Side-chain edits in a minibinder directed at elongation factor Ts

A histidine on a loop, next to a proline and near a helical patch of methionines and alanines, marks the site considered here. The target is elongation factor Ts from Azobacteroides pseudotrichonymphae genomovar. CFP2, and the binder is a helical protein of 64 residues. All structures are predicted, and every effect comes from comparing modelled interfaces, not from measurement.

Target sequence: MAVTKLDVQYLRKMTGAGVMDCRNALREAEGNYDKAVEVIRKKGKVIASKRESREASEGCVLASSKQGFASIVAVKCETDFVAKGEDFVDMVRKILSVTLENKPRTIEDLNDLFIDGRRICEWITERSGISGEKMELGIYEYLEAPYTVAYVHPGNKLAVIVGFNQVIVKTQVARDVAMQIAAMNPISVDKNSIPAKIVEREEKIAREKAIEQGKPEAILDRIVNGALNKYYKEYTLLLQNFVKDPKITIDDYLKGQSRDLTVIEFRRINLNME

Starting binder: MDEWERAVEEAARANTREAWEALAVDLMIGFPREQERQGLSPGTYTPEEERLLSPIHEAFRRLD

The binder's second helix lies against target His153, Pro154 and the nonpolar patch, while its third helix meets the target loop carrying Val243, Lys244 and Pro246. Each design is compared with the parent sequence, meaning the best one so far.

The first design combines A22E, P42A and F60V, and it ranks lower than the start. Binder Glu22 keeps alanine's contact with target Pro154, reaches Tyr151 and forms a salt bridge with Arg175. In a binder loop, Ala42 settles against target Lys230 and Lys233. However, the short Val60 loses phenylalanine's contact with target Lys244, the pose shifts, and binder Asp64 no longer pairs with that lysine. The losses along the third helix probably outweigh the new contacts.

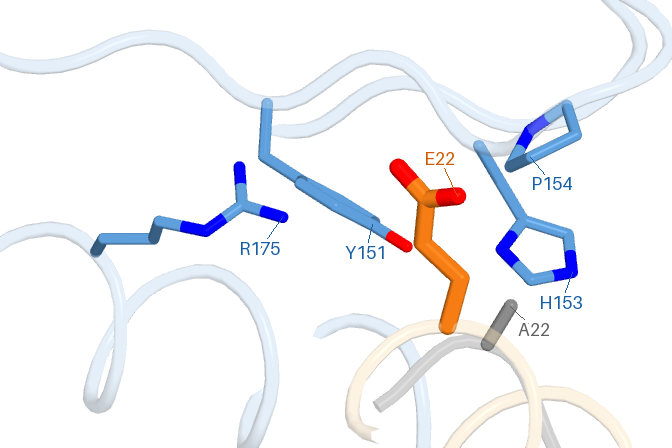
Binder edit A22E, with the old side chain gray, the new one orange, and target Tyr151, His153, Pro154 and Arg175 blue. Dashes in these pictures mark polar contacts in a single prediction; the discussion ignores those that don't recur across predictions.

With R17L, E21P and A22G, computed binding goes down sharply. In the parent sequence, binder Glu21 hydrogen-bonds to target Gln172 and forms salt bridges with Arg175 and Lys244. The variant cannot be placed reliably, so its contacts are unknown. Proline followed by glycine is likely to destabilize the second helix, in addition to removing that acidic group.

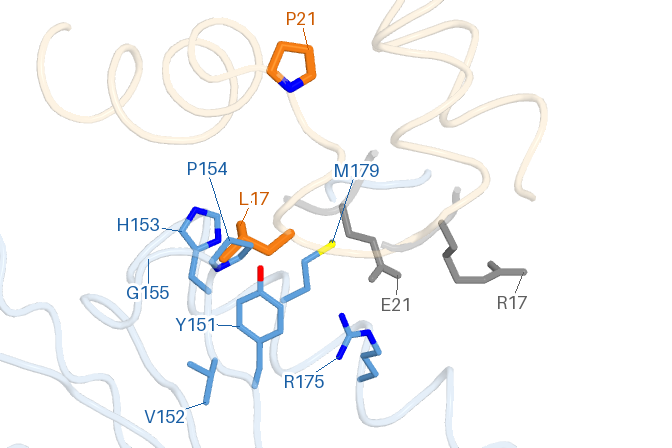
E21P and R17L, laid onto the earlier pose, near target Tyr151, His153, Arg175 and Met179.

R17L, A22P and V25I together give a poorer predicted binder. Binder Leu17 removes a positive charge near target Lys244, and Pro22 rests on target Pro154 as alanine does. Binder Ile25 adds target Tyr151 and Met179 to valine's contacts with His153, Ala182 and Ala183. These contacts do not explain the loss.

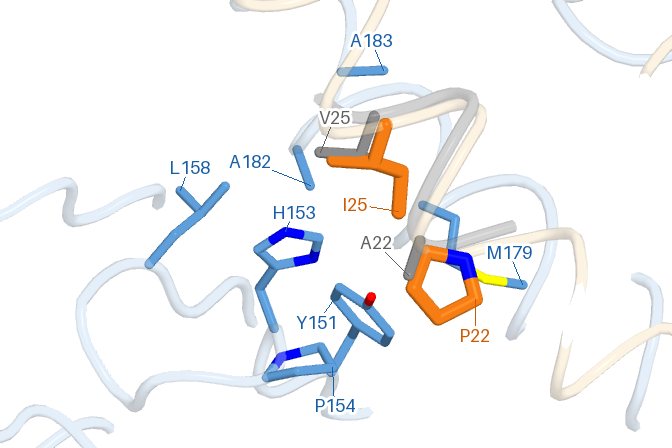
V25I and A22P beside target Tyr151, His153, Pro154, Met179 and Ala183.

The combination of V25I, P32Q and H57R is favored by the calculation and becomes the parent sequence. Binder Ile25 again spreads across the nonpolar patch. Gln32, in the binder's second helix, replaces a proline with no lasting contact and hydrogen-bonds to the backbone of target Ala183; it may also make the helix more regular. Binder Arg57 preserves histidine's hydrogen bond to the target Val243 backbone and its contact with Pro246. The gain cannot be assigned to one edit.

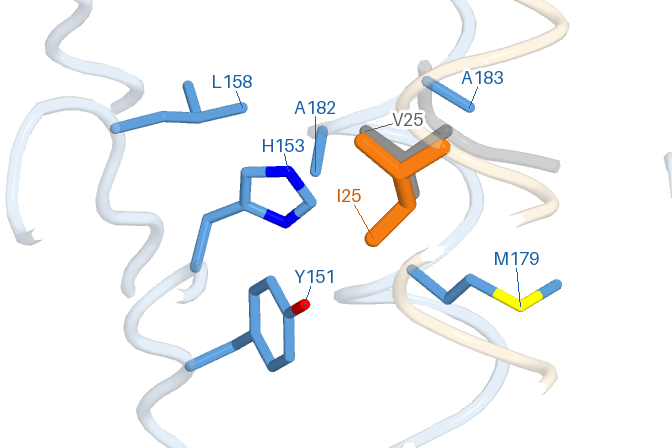
V25I among target Tyr151, His153, Leu158, Met179, Ala182 and Ala183.

Adding A22P, G43M and I56M produces a large predicted loss. Binder Pro22 stays on target Pro154, and Met56 makes no stable contact. Binder Met43, unlike the loop glycine it replaces, reaches target Met184, Glu234 and Tyr235. Meanwhile binder Glu21 loses its bond to target Gln172, and binder Met28 leaves target Val243. The new loop contact may come at the expense of the fit elsewhere.

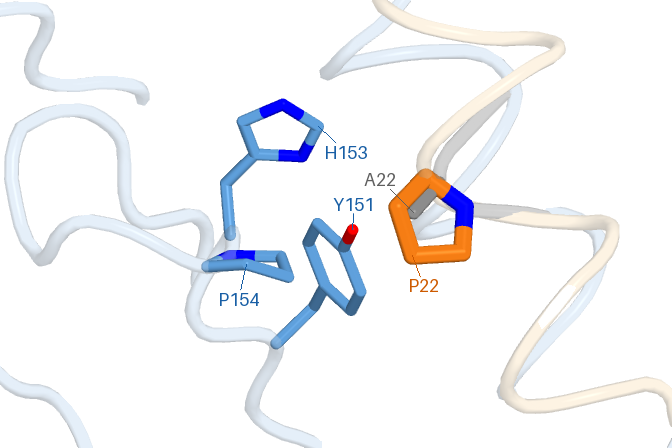
A22P next to target Tyr151, His153 and Pro154.

A related design with A22P, E36K and G43M ranks lower. Binder Pro22 and Met43 make the same contacts as in the previous design, and Lys36 gains a hydrogen bond to the backbone of target Glu274. Binder Glu21 again loses target Gln172, while Met28 loses target Met184. Both designs with Met43 thus disturb the same binder residues, suggesting that glycine suits this loop better.

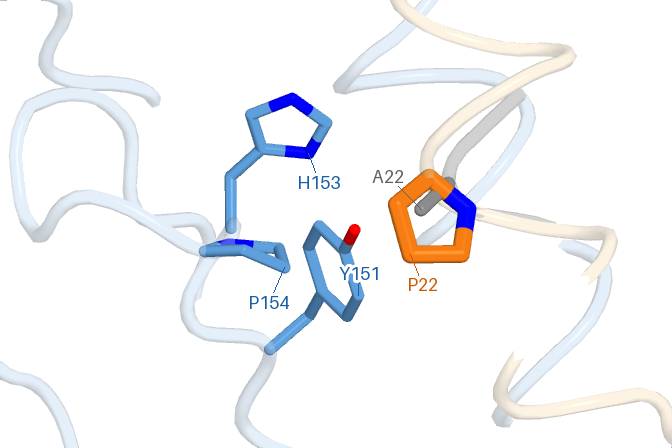
A22P in this design, with target Tyr151, His153 and Pro154.

D2T, R13A and N15E are jointly disfavored. These positions lie in the binder's first helix and the following loop, and none engages the target before or after. The contacts offer no explanation, although altered charge or helix stability could contribute.

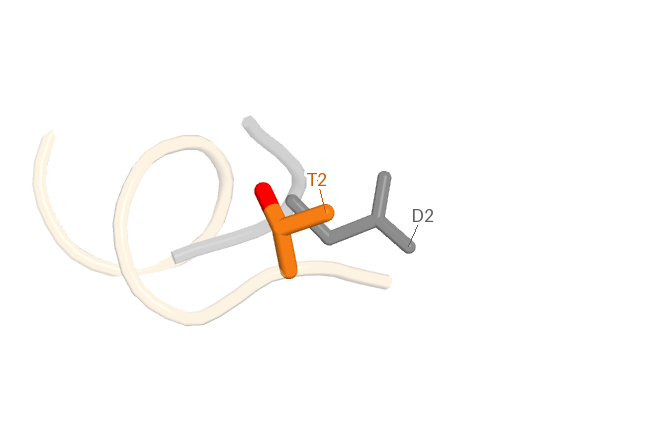
D2T, with no target residue near enough to be drawn.

The design carrying E18F, R57P and F60G ranks far lower, and the model finds no dependable placement for it. In the parent sequence, binder Glu18 only grazes target Arg175, but Arg57 bonds to the target Val243 backbone and Phe60 lies against target Met179 and Lys244. Proline and glycine remove both of these side chains and probably weaken the third helix.

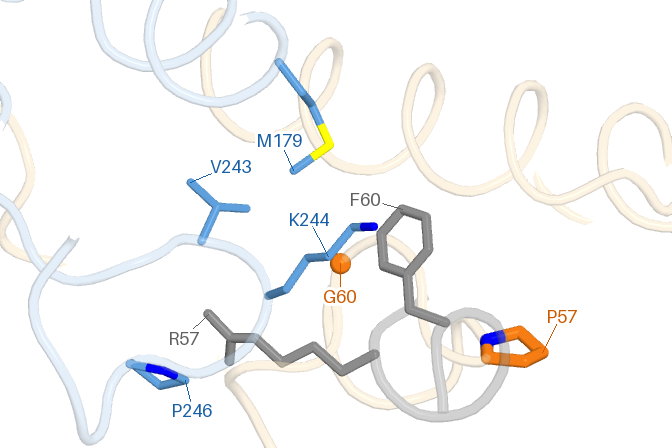
R57P and F60G, laid onto the earlier pose, with target Met179, Val243, Lys244 and Pro246.

I25V, Q32Y and F60Y make a much poorer predicted binder. Binder Val25 here touches the same residues as isoleucine. Binder Tyr32 trades the backbone bond at target Ala183 for a bond to Lys13, and Tyr60 keeps target Lys244 but loses Met179. Binder Arg57 also loses its bond to target Val243. Giving up both backbone hydrogen bonds plausibly costs more than a new bond between binder Ser41 and target Glu234 returns.

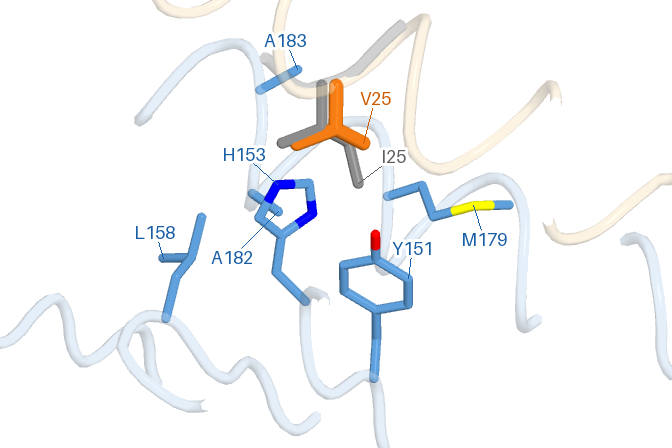
I25V facing target Tyr151, His153, Met179, Ala182 and Ala183.

R17T, E21R and A22S leave computed binding about the same and are not carried forward. Binder Thr17 has less contact with target Gln172 than arginine does, and Ser22 stays on target Pro154. Binder Arg21 turns the salt bridge with target Arg175 into a meeting of like charges, but lies along Tyr151 and Met179. That packing may compensate, so an acid at position 21 appears dispensable in this setting.

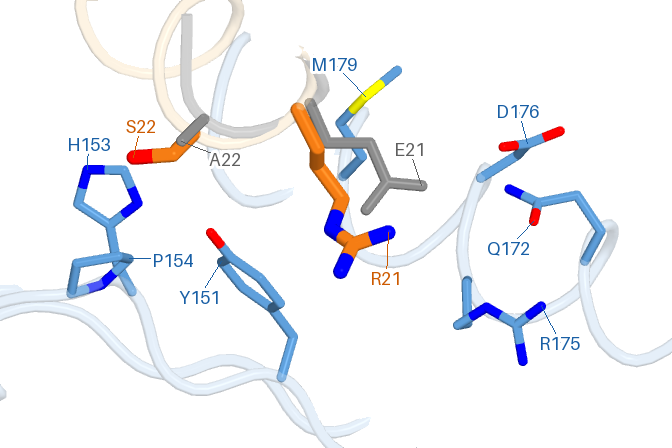
E21R and A22S near target Tyr151, Pro154, Gln172, Arg175 and Met179.

The set R17E, A22K and Q32E is strongly disfavored and yields no trustworthy model of the complex. Glutamate at binder position 32 cannot donate the hydrogen bond that glutamine presumably gives to the target Ala183 backbone. Lysine at binder position 22 may also fit poorly against target Pro154, and Glu17 replaces an arginine that touches target Gln172. Their separate effects are unresolved.

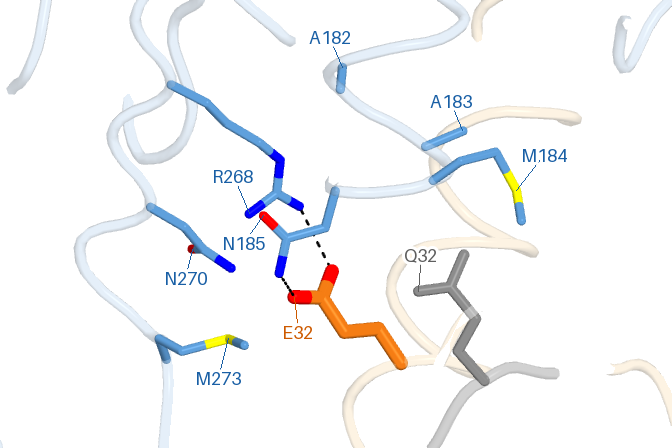
Q32E near target Ala182, Ala183, Met184 and Arg268.

With R17L, A22P and I25V, the result is a predicted loss. Binder Leu17 only brushes target Gln172, Pro22 remains on target Pro154, and Val25 withdraws from target Tyr151 and Met179. Reduced nonpolar coverage may contribute, even though binder Gln32 gains a bond to the target Met184 backbone.

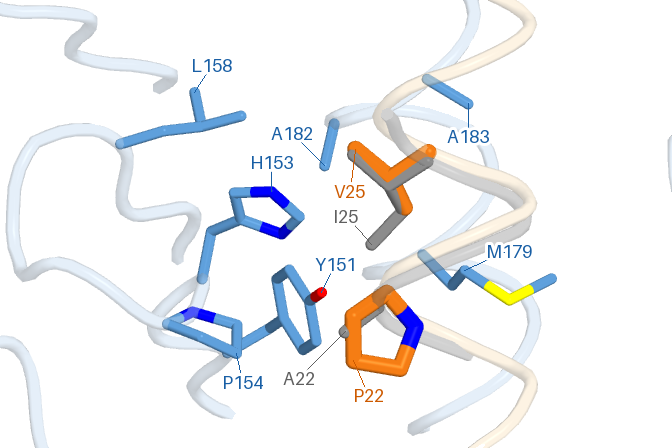
I25V and A22P with target Tyr151, His153, Pro154, Met179 and Ala183.

R17L, A22P and F31L also lower computed binding. Binder positions 17 and 22 still touch target Gln172 and Pro154, respectively, and position 31 has no persistent partner with either side chain. Binder Met28 loses target Met184, while Ser41 gains a bond to target Glu234. Leu17 recurs in lower-ranked designs, but always alongside an edit at position 22, so its role is uncertain.

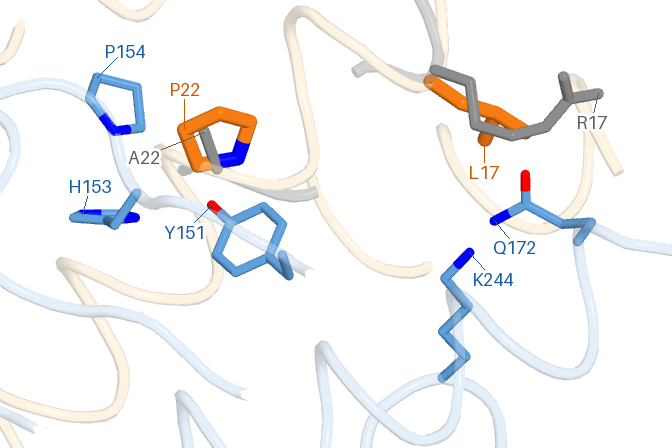
A22P and R17L, with the old binder laid onto the new pose, near target Pro154, Gln172 and Lys244.

A22P, P55L and I56M together rank higher, and all three are kept. Binder Pro22 retains the contact with target Pro154, Leu55 stays out of the interface, and Met56 just reaches target Val243. Such small contact changes hardly explain the gain. Removing proline from the third helix may stabilize the segment bearing binder Arg57 and Phe60. The same A22P and I56M edits rank far lower with G43M in place of P55L, so that pair alone does not ensure a gain.

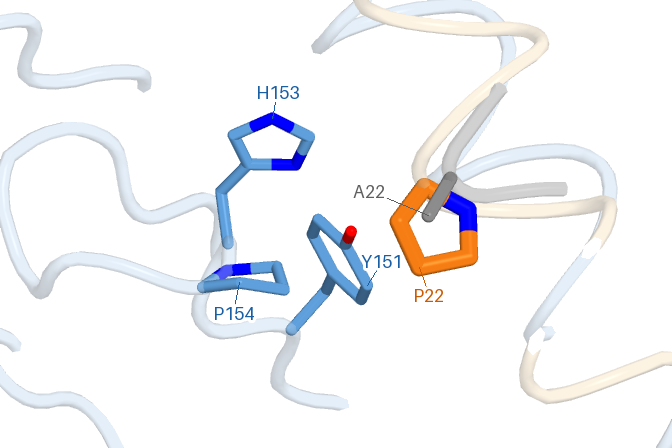
A22P, with the old binder laid onto the new pose, beside target Tyr151, His153 and Pro154.

On this new parent sequence, P22L, A24H and Q38K cause a large predicted loss. Binder Leu22 still meets target Pro154, and Lys38 has no steady partner. Where binder Ala24 only skims target Met179, histidine presses against Ala183, Met184 and Val243, the surface used by binder Met28. The pose shifts, Met28 loses target Val243, and binder Arg57 loses target Lys244, which suggests crowding.

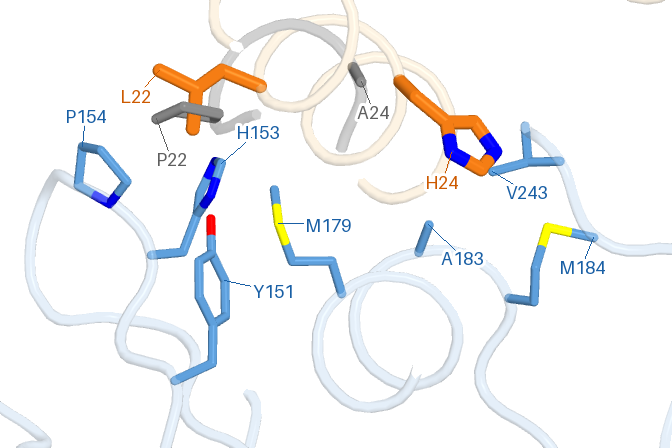
P22L and A24H with target Pro154, Met179, Ala183, Met184 and Val243.

The best design overall carries A22P, V25I, P32Q, P55L, I56M and H57R. It ranks far above the start, and its interface is predicted with confidence.

Final binder: MDEWERAVEEAARANTREAWEPLAIDLMIGFQREQERQGLSPGTYTPEEERLLSLMREAFRRLD

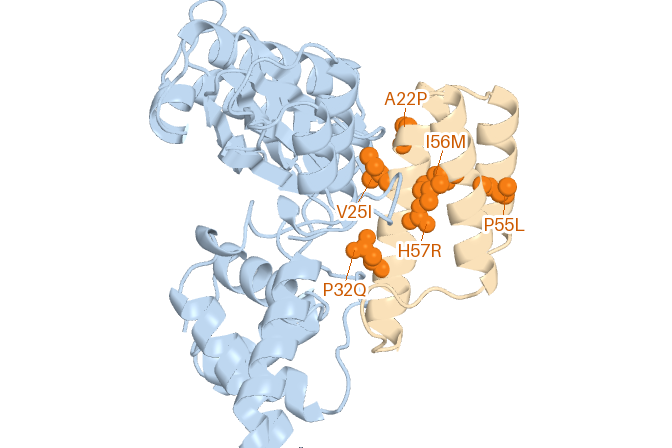
The final complex, with the target pale blue, the binder pale orange and side chains that differ from the start as orange spheres.

The predictions favor a second helix with a nonpolar center: binder Ile25 against target Tyr151, His153, Met179, Ala182 and Ala183, and binder Met28 against target Ala183, Met184 and Val243. Around it, binder Asp26 hydrogen-bonds to target His153, a compact residue at 22 meets target Pro154, and a donor such as Gln32 reaches the target Ala183 backbone. Binder Glu21 pairs with target Arg175, though arginine is tolerated there in one combination. On the third helix, the favored designs offer a donor at 57 to the target Val243 backbone, and Phe60 and Asp64 to target Lys244. Because edits come in groups, the features to avoid are inferred: bulk at binder positions 24 and 43, glutamate or tyrosine at 32, replacement of Phe60, and proline at 21 or 57.